# Mutating an antibody against the cyclin-dependent kinases regulatory subunit

Target sequence: MSHKQIYYSDKYDDKEFEYRHVMLPKDIAKLVPKTHLMSESEWRNLGVQQSQGWVHYMIHEPEPHILLFRRPLPKKPKK

Starting antibody Fv: VH: EVQLLESGGGLVQPGGSLRLSCAASGFSFDLYAMSWVRQAPGKGLEWVSAISGGDGKTYYADSVKGRFTISRDNSKNTLYLQMNSLRAEDTAVYYCAKPGLEDYYWGQGTLVTVSS VL: DIQMTQSPSSLSASVGDRVTITCRASQSIILLLNWYQQKPGKAPKLLIYAASKLQSGVPSRFSGSGSGTDFTLTISSLQPEDFATYYCQQLYDSYPLTFGQGTKVEIK

Modelled complex:
Amino acid sequence: MSHKQIYYSDKYDDKEFEYRHVMLPKDIAKLVPKTHLMSESEWRNLGVQQSQGWVHYMIHEPEPHILLFRRPLPKKPKK
Amino acid sequence: EVQLLESGGGLVQPGGSLRLSCAASGFSFDLYAMSWVRQAPGKGLEWVSAISGGDGKTYYADSVKGRFTISRDNSKNTLYLQMNSLRAEDTAVYYCAKPGLEDYYWGQGTLVTVSS
Amino acid sequence: DIQMTQSPSSLSASVGDRVTITCRASQSIILLLNWYQQKPGKAPKLLIYAASKLQSGVPSRFSGSGSGTDFTLTISSLQPEDFATYYCQQLYDSYPLTFGQGTKVEIK
């Protein structure tokens, strides 16, 4: 069951960005490029389903099957 | 259940060699990088070496580069550390580790003593 | 390499005290920091990942905070089983995945 499922972590944030990581099952993980960070269409083609604005921002070398995503936090509106 | 079981530690003279093994189970071994971390008696944790999943790229701390060789056998779910030209300062408990962003697993450790 | 500096190196505290341990990275590691507890003769145990996320089975008196370069582990009410050595470790990007030098928490 879990080896056939894409896992989505809870979100975590700092002052500027919210983050999450997404774990790919072994068969899908083999398709992850090692030479570049994926575009939205590329990671959607792998089956990752999440709202817009997420950027694949870093490759985590110890766990290359885990995709690291971030997107900007909304800025507070002016008064 | 993730399990990491080290073996191969012992007493060795300076200049000698030992090979450590770490038997792994409970996860897809070939997907993950594996690491060796050591701890000298009464001291802190020191990262020693790592080997990536997939392409098997290897990494070493400067203190061991050229003397230690990390390797893995994915068909046996086993991690190795070949330690050559051992020095007294290599005396430590050596831990096998499975790095991870949400989990980080450690073996029980195996003691290496380098003494005349 | 990213250097991780813990402070203090040791501290003495009583059961019930609030204990704070800090860890500073030599460059930004975003949120990619783990905290470990180690008791004598035992392997380290993961307490906190991603700077603030409690590992399963870790008591809620442990908490972590911080981002960028400055991180804090807090024990809100120290218990007898919490006397141990605590380590931070950065997991940013690539190797080495370096550790802080450790903070020994001793009974007063």
């Amino acid at each position: 069951m879990s080896h056939k499922q894409i896992y989505y972590s809870d979100k975590y944030d700092d002052k500027e960005f919210e983050y999450r990581h997404v774990m790919l099952p072994k068969d899908i993980a083999k398709l992850v490029p090692k030479t570049h960070l994926m575009s939205e269409s590329e990671w959607r083609n792998l089956g990752v389903q999440q709202s817009q604005g997420w950027v694949h921002y870093m490759i985590h070398e110890p766990e290359p099957h885990i995709l690291l995503f971030r997107r900007p936090l909304p800025k507070k509106p002016k008064k | 259940e993730v399990q990491l079981l080290e073996s191969g530690g012992g007493l060795v003279q300076p200049g000698g060699s030992l090979r450590l093994s770490c038997a792994a189970s409970g996860f897809s071994f070939d997907l993950y990088a594996m690491s060796w971390v050591r701890q000298a008696p009464g001291k802190g944790l020191e990262w020693v070496s790592a080997i990536s999943g997939g392409d098997g790229k290897t990494y070493y701390a400067d203190s061991v580069k050229g003397r230690f060789t990390i390797s893995r056998d994915n068909s046996k779910n086993t991690l190795y550390l070949q330690m050559n030209s051992l020095r007294a300062e290599d005396t430590a408990v050596y831990y096998c580790a499975k790095p991870g962003l949400e989990d980080y697993y450690w073996g029980q450790g195996t003691l290496v003593t380098v003494s005349s | 390499d990213i250097q991780m500096t813990q402070s203090p190196s040791s501290l003495s505290a009583s059961v019930g005290d609030r204990v704070t341990i800090t860890c500073r990275a030599s460059q930004s590691i975003i949120l990619l920091l783990n905290w470990y507890q180690q008791k004598p003769g035992k392997a380290p145990k993961l307490l906190i990942y991603a700077a603030s996320k409690l590992q399963s089975g870790v008591p809620s008196r442990f908490s972590g905070s911080g981002s960028g370069t400055d991180f804090t582990l807090t024990i809100s009410s120290l218990q007898p089983e919490d006397f141990a050595t605590y380590y931070c470790q950065q997991l940013y990007d690539s190797y080495p995945l370096t550790f802080g030098q450790g903070t020994k928490v001793e009974i007063k």

The site on the target, a eukaryotic cyclin-dependent kinases regulatory subunit, included strand residues such as Tyr19, His21 and Leu68, the helical Lys26, and loops around Tyr12 and from Tyr57 to His65. Binder residues are marked heavy or light; unmarked residues are the target's. Numbering runs sequentially along each chain, not by an antibody scheme.

All structures and binding outcomes were computed, not measured. Each variant was made from the current lead, initially the starting antibody, and compared with it.

## Proline in place of heavy Ala33

Proline here was expected to weaken binding. The alanine had rested against Pro62, sharing a backbone hydrogen bond with it. The variant could not be placed reliably, perhaps because proline lacks an amide hydrogen and restricts the backbone.

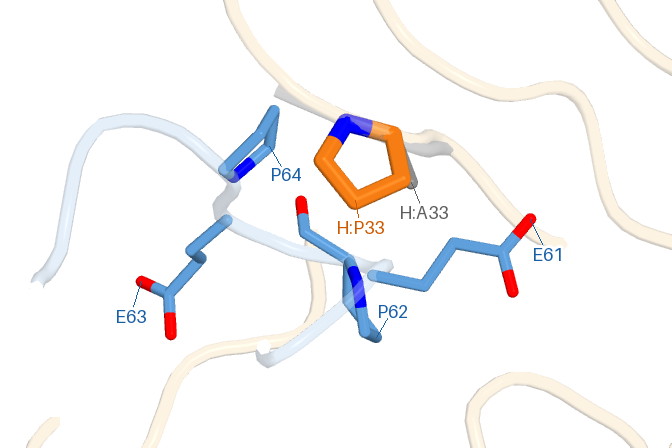
Proline (orange) in place of heavy Ala33 (gray), overlaid on the earlier pose, with target Glu61 to Pro64 (blue). Here and below, any dashes link polar atoms that lie close in one sampled model; some don't hold up in repeat predictions, and the text doesn't count them.

## Glycine in place of heavy Leu101

The prediction for glycine was affinity-reducing. Leucine had packed against His21, His60 and Leu68, its backbone hydrogen-bonding to Glu63. The variant's placement was uncertain; removing the side chain probably left a hollow.

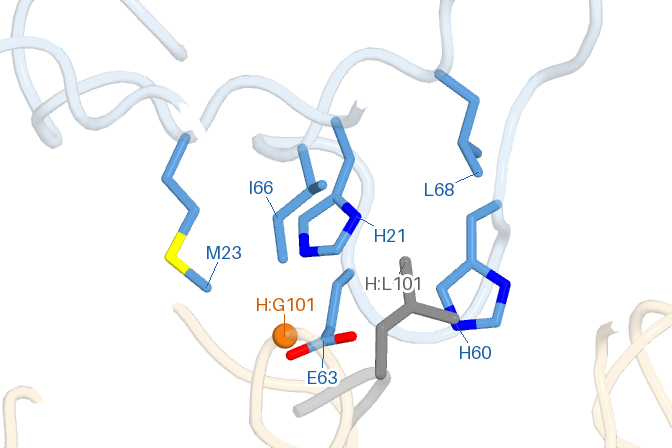
Glycine in place of heavy Leu101, overlaid on the earlier pose near His21, His60 and Leu68.

## Tryptophan in place of light Leu32

The computed call on tryptophan was unfavorable. Leucine had only grazed Met58, and the variant gave no dependable complex. The much larger indole may not have fitted.

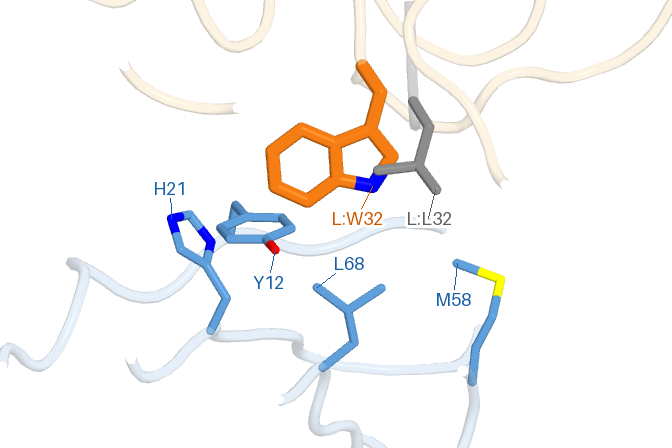
Tryptophan in place of light Leu32, with Tyr12, His21 and Met58.

## Isoleucine in place of light Leu91

With isoleucine here, predicted binding went down. Leucine's faint contact with His60 did little to explain why its isomer left the binding geometry unresolved.

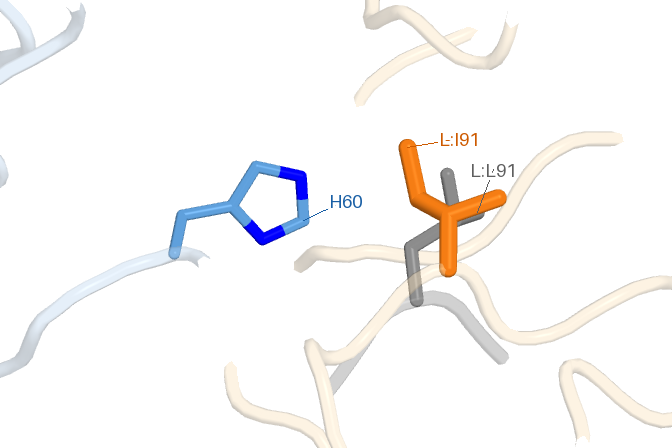
Isoleucine in place of light Leu91, overlaid on the earlier pose near His60.

## Alanine in place of heavy Leu101

The alanine variant's modelled affinity decreased. As with glycine, no trustworthy arrangement emerged. Together, the two suggested that this position needed enough side chain to reach His21 and His60.

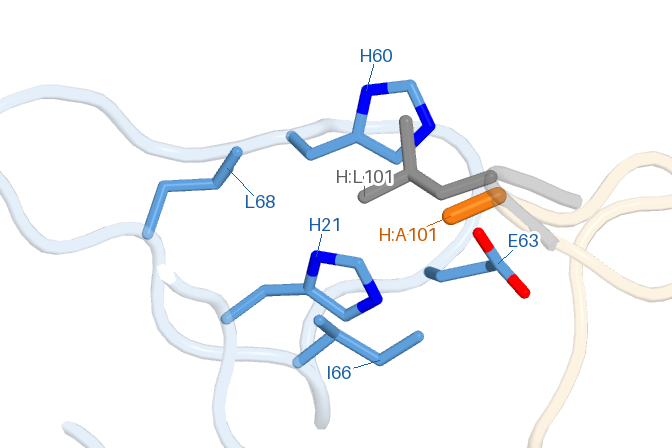
Alanine in place of heavy Leu101, overlaid on the earlier pose near His21, His60 and Leu68.

## Glutamate in place of heavy Asp30

There was reason to expect weaker binding with glutamate. Aspartate had formed a salt bridge with Lys26. The variant kept the charge but had no convincing placement, so length may have mattered.

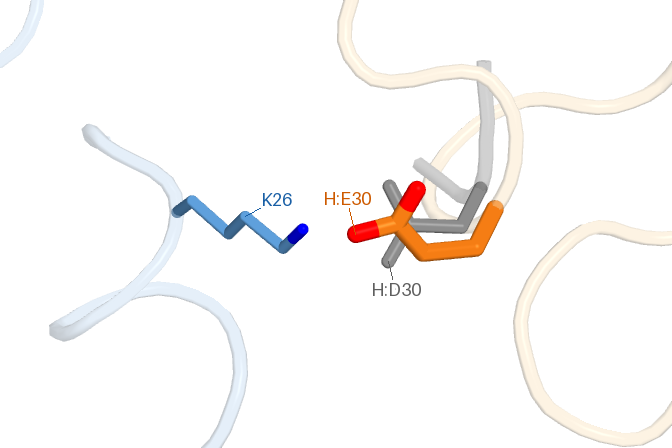
Glutamate in place of heavy Asp30, overlaid on the earlier pose near Lys26.

## Aspartate in place of heavy Glu102

This mutation was predicted to be affinity-reducing. Glutamate had lain against Tyr7 and His21 and hydrogen-bonded to both. The new contacts were uncertain, but aspartate, one methylene shorter, plausibly could not reach those partners.

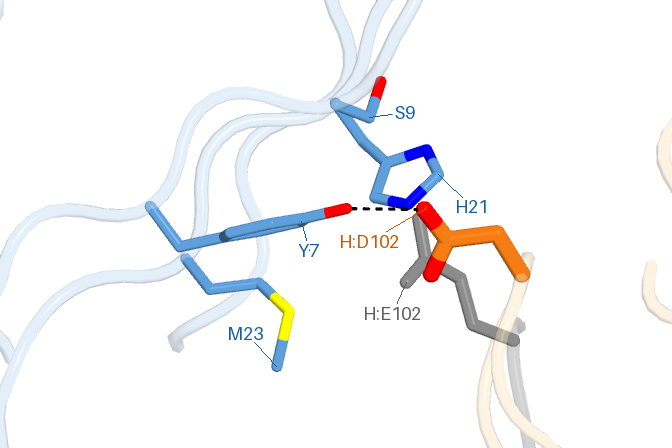
Aspartate in place of heavy Glu102, with Tyr7 and His21.

## Phenylalanine in place of light Leu31

Phenylalanine's computed effect on binding was unfavorable. Leucine had nestled among Tyr12, Asp13 and Tyr19. The variant could not be positioned with confidence, possibly because a rigid ring suited that space poorly. The starting antibody remained the current lead.

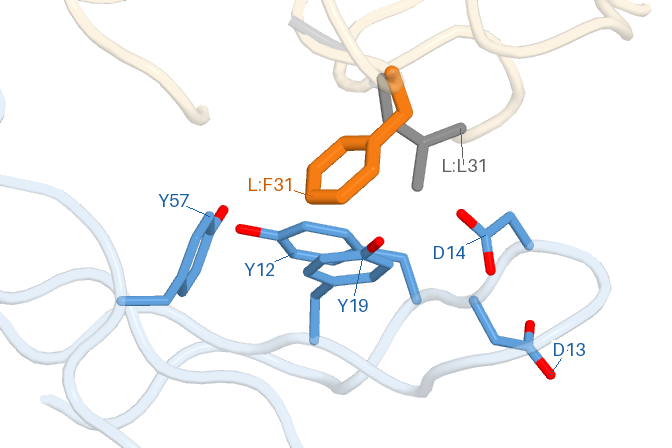
Phenylalanine in place of light Leu31, with Tyr12, Asp13 and Tyr19.

## Tyrosine in place of heavy Leu31

With tyrosine here, predicted binding went up, and this variant became the current lead. Tyrosine kept leucine's contacts with Lys26 and His65, reached Ala29, and hydrogen-bonded to the Leu24 backbone. That bond, impossible for a leucine side chain, probably helped. Elsewhere, light Tyr92 gained a backbone hydrogen bond to His60, while the bonds from heavy Tyr32 to His65 and heavy Ala33 to Pro62 disappeared.

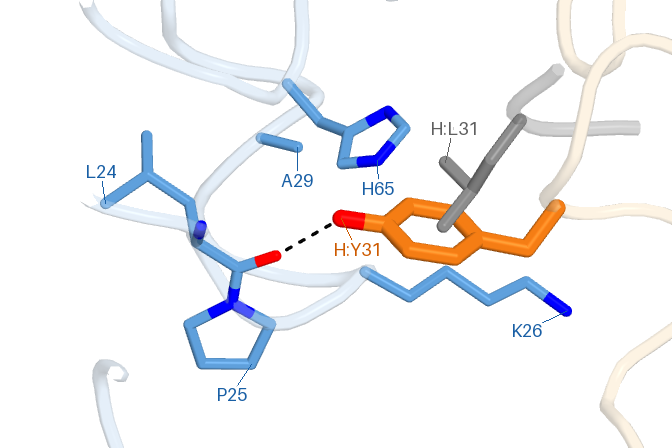
Tyrosine in place of heavy Leu31, with Leu24, Lys26, Ala29 and His65.

## Glycine in place of light Asp93

The glycine variant's modelled affinity increased, and the mutation was carried forward. Glycine gave up packing against Met58 but preserved the backbone hydrogen bond with Glu61. Light Leu31 regained contact with Asp13, and light Tyr92 lost its bond to His60. Removing a negative charge near Glu61, or freeing the backbone, may have helped.

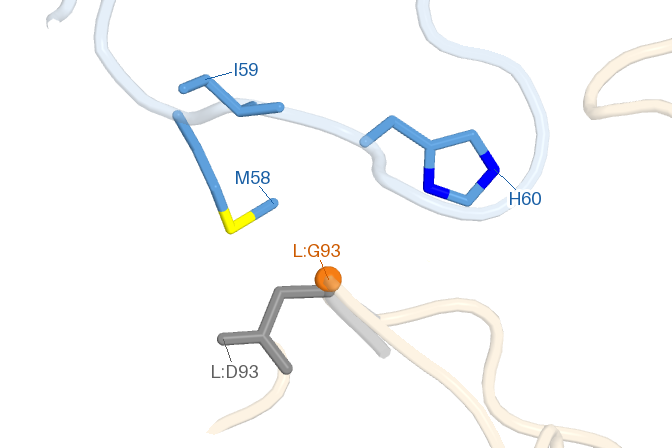
Glycine in place of light Asp93, with Met58, Ile59 and His60.

## Proline in place of heavy Asp55

Proline was expected to make binding weaker, and was not kept. Aspartate had formed a salt bridge with Lys34, whereas proline made no lasting contact, which may explain the decline. Heavy Ala33 gained packing against Pro62, but heavy Tyr31 lost Pro25 and light Lys53 lost Tyr12.

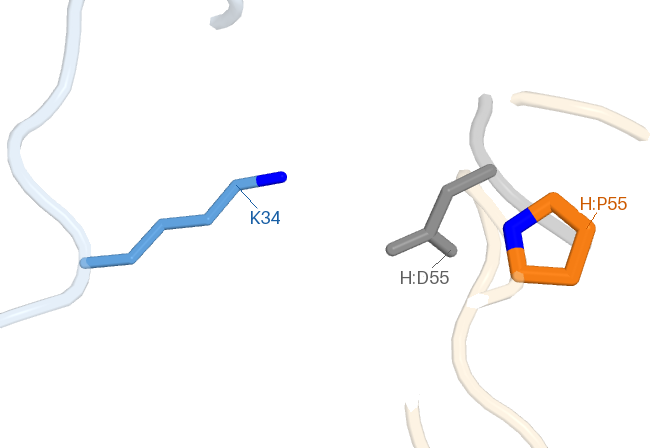
Proline in place of heavy Asp55, with Lys34.

## Asparagine in place of heavy Tyr32

The computed annotation for asparagine was affinity-reducing. Tyrosine had packed against His3 and His65; asparagine merely brushed Glu63 and His65, and light Lys53 lost contact with Tyr12. A small amide probably could not replace the ring's broad surface.

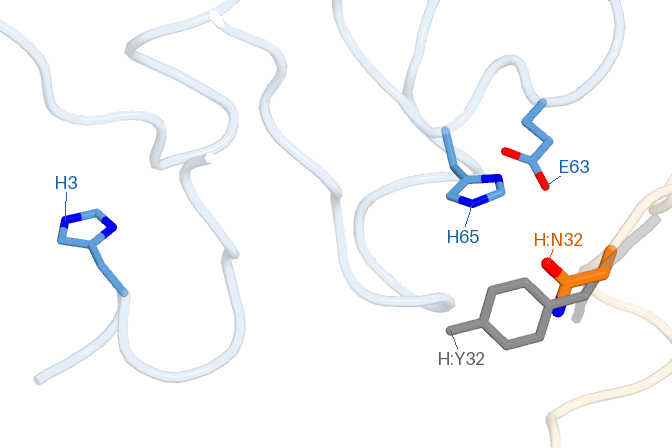
Asparagine in place of heavy Tyr32, with His3, Glu63 and His65.

## Glutamine in place of heavy Tyr32

Glutamine also drew an unfavorable prediction, so tyrosine stayed. The longer amide only skimmed Glu63 and missed both histidines. New packing of heavy Ala33 against Pro62 and a backbone hydrogen bond from heavy Leu101 to Glu63 apparently did not compensate.

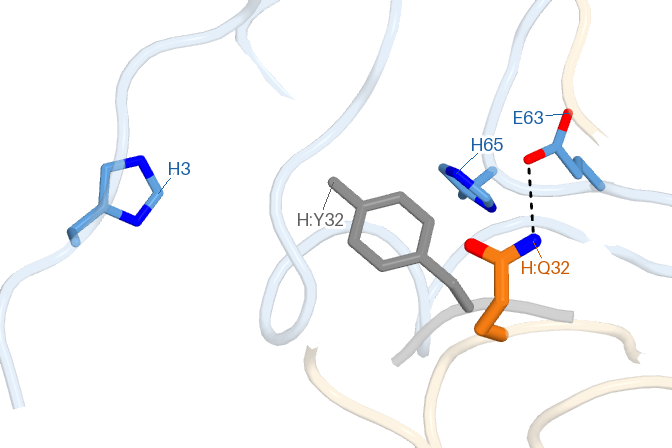
Glutamine in place of heavy Tyr32, with His3, Glu63 and His65.

## Leucine in place of light Ala50

With leucine here, predicted binding rose, and the mutation joined the current lead. Both residues packed against Tyr12, but the larger leucine plausibly covered more of its ring. Light Lys53 stopped packing against that tyrosine.

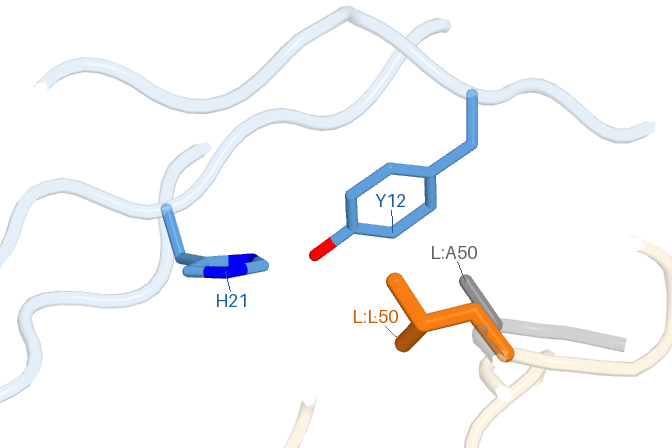
Leucine in place of light Ala50, with Tyr12 and His21.

## Isoleucine in place of light Leu31

This variant's computed affinity decreased, so leucine stayed. Isoleucine retained contact with Tyr12 but not Asp13 or Tyr19, suggesting that branching nearer the backbone fitted less well. Also lost were heavy Asp55's salt bridge to Lys34, heavy Tyr59's hydrogen bond to Glu61, and light Ser94's packing against Glu61.

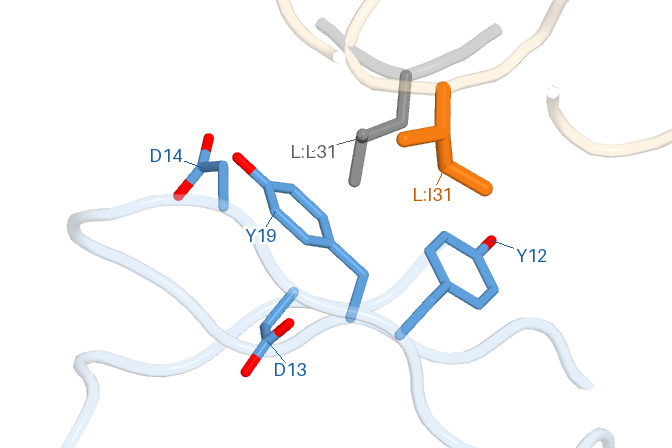
Isoleucine in place of light Leu31, with Tyr12, Asp13 and Tyr19.

## Methionine in place of light Leu97

Methionine was expected to strengthen binding, and this variant became the current lead. Like leucine, it lay against Pro62. Heavy Tyr31 gained packing against Leu24 and Ile66 and a backbone hydrogen bond to His65. Meanwhile, heavy Tyr32 left His65, heavy Asp55 lost its salt bridge, and heavy Tyr59 lost its bond to Glu61. Flexible methionine may have let the interface settle differently, though its own contact did not explain the gain.

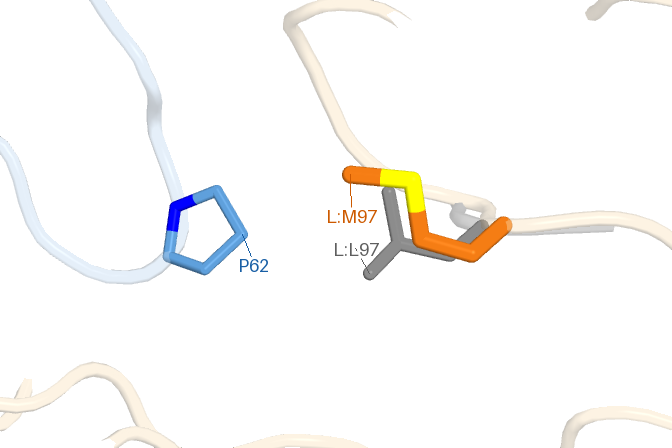
Methionine in place of light Leu97, with Pro62.

## Leucine in place of heavy Tyr31

This reversion was predicted to be affinity-reducing, and was dropped. Leucine touched Lys26 and His65 but lacked tyrosine's hydrogen bonds and its packing against Leu24 and Ile66. Heavy Tyr32 returned to Glu63 and His65, and heavy Tyr59 bonded to Glu61 again, while light Tyr95 lost its hold on Glu61. The result supported a continuing benefit from tyrosine in the altered interface.

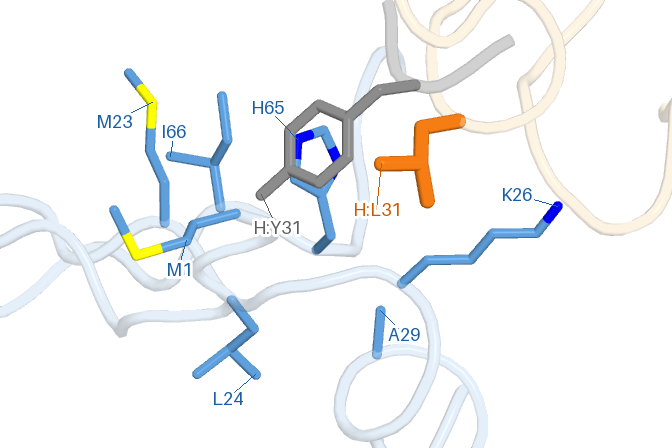
Leucine in place of heavy Tyr31, with Leu24, Lys26, His65 and Ile66.

## The final design and what the target wanted

The best design carried heavy Tyr31, light Leu50, light Gly93 and light Met97. Its interface was modelled with confidence, and its predicted binding was far better than the starting antibody's.

Final sequence: VH: EVQLLESGGGLVQPGGSLRLSCAASGFSFDYYAMSWVRQAPGKGLEWVSAISGGDGKTYYADSVKGRFTISRDNSKNTLYLQMNSLRAEDTAVYYCAKPGLEDYYWGQGTLVTVSS VL: DIQMTQSPSSLSASVGDRVTITCRASQSIILLLNWYQQKPGKAPKLLIYLASKLQSGVPSRFSGSGSGTDFTLTISSLQPEDFATYYCQQLYGSYPMTFGQGTKVEIK

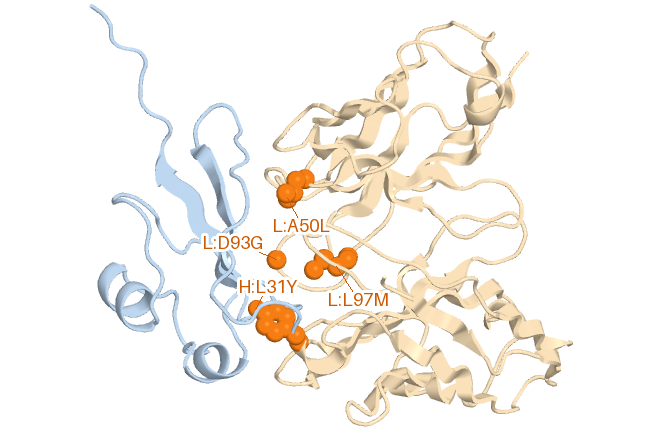
The final complex, with the target pale blue, the binder pale orange and the mutated side chains as orange spheres.

On the heavy chain, the predictions favored tyrosine at 31, able both to pack and to bond to the Leu24 backbone, and leucine's bulk at 101 against His21 and His60. They preferred acids of particular lengths: heavy Asp30 for Lys26, and heavy Glu102 for Tyr7 and His21.

On the light chain, they favored leucines at 31 and 50 around Tyr12, glycine at 93 for backbone pairing with Glu61, and methionine at 97. That methionine met Pro62 alongside light Tyr95 and heavy Ala33.

The predictions argued against shrinking heavy Leu101, aromatic replacements for light Leu31 or light Leu32, amides for heavy Tyr32, and proline for heavy Ala33 or heavy Asp55. Even isoleucine for light Leu31 or light Leu91 was disfavored, suggesting that this target wanted the shape of a side chain matched as well as its chemistry.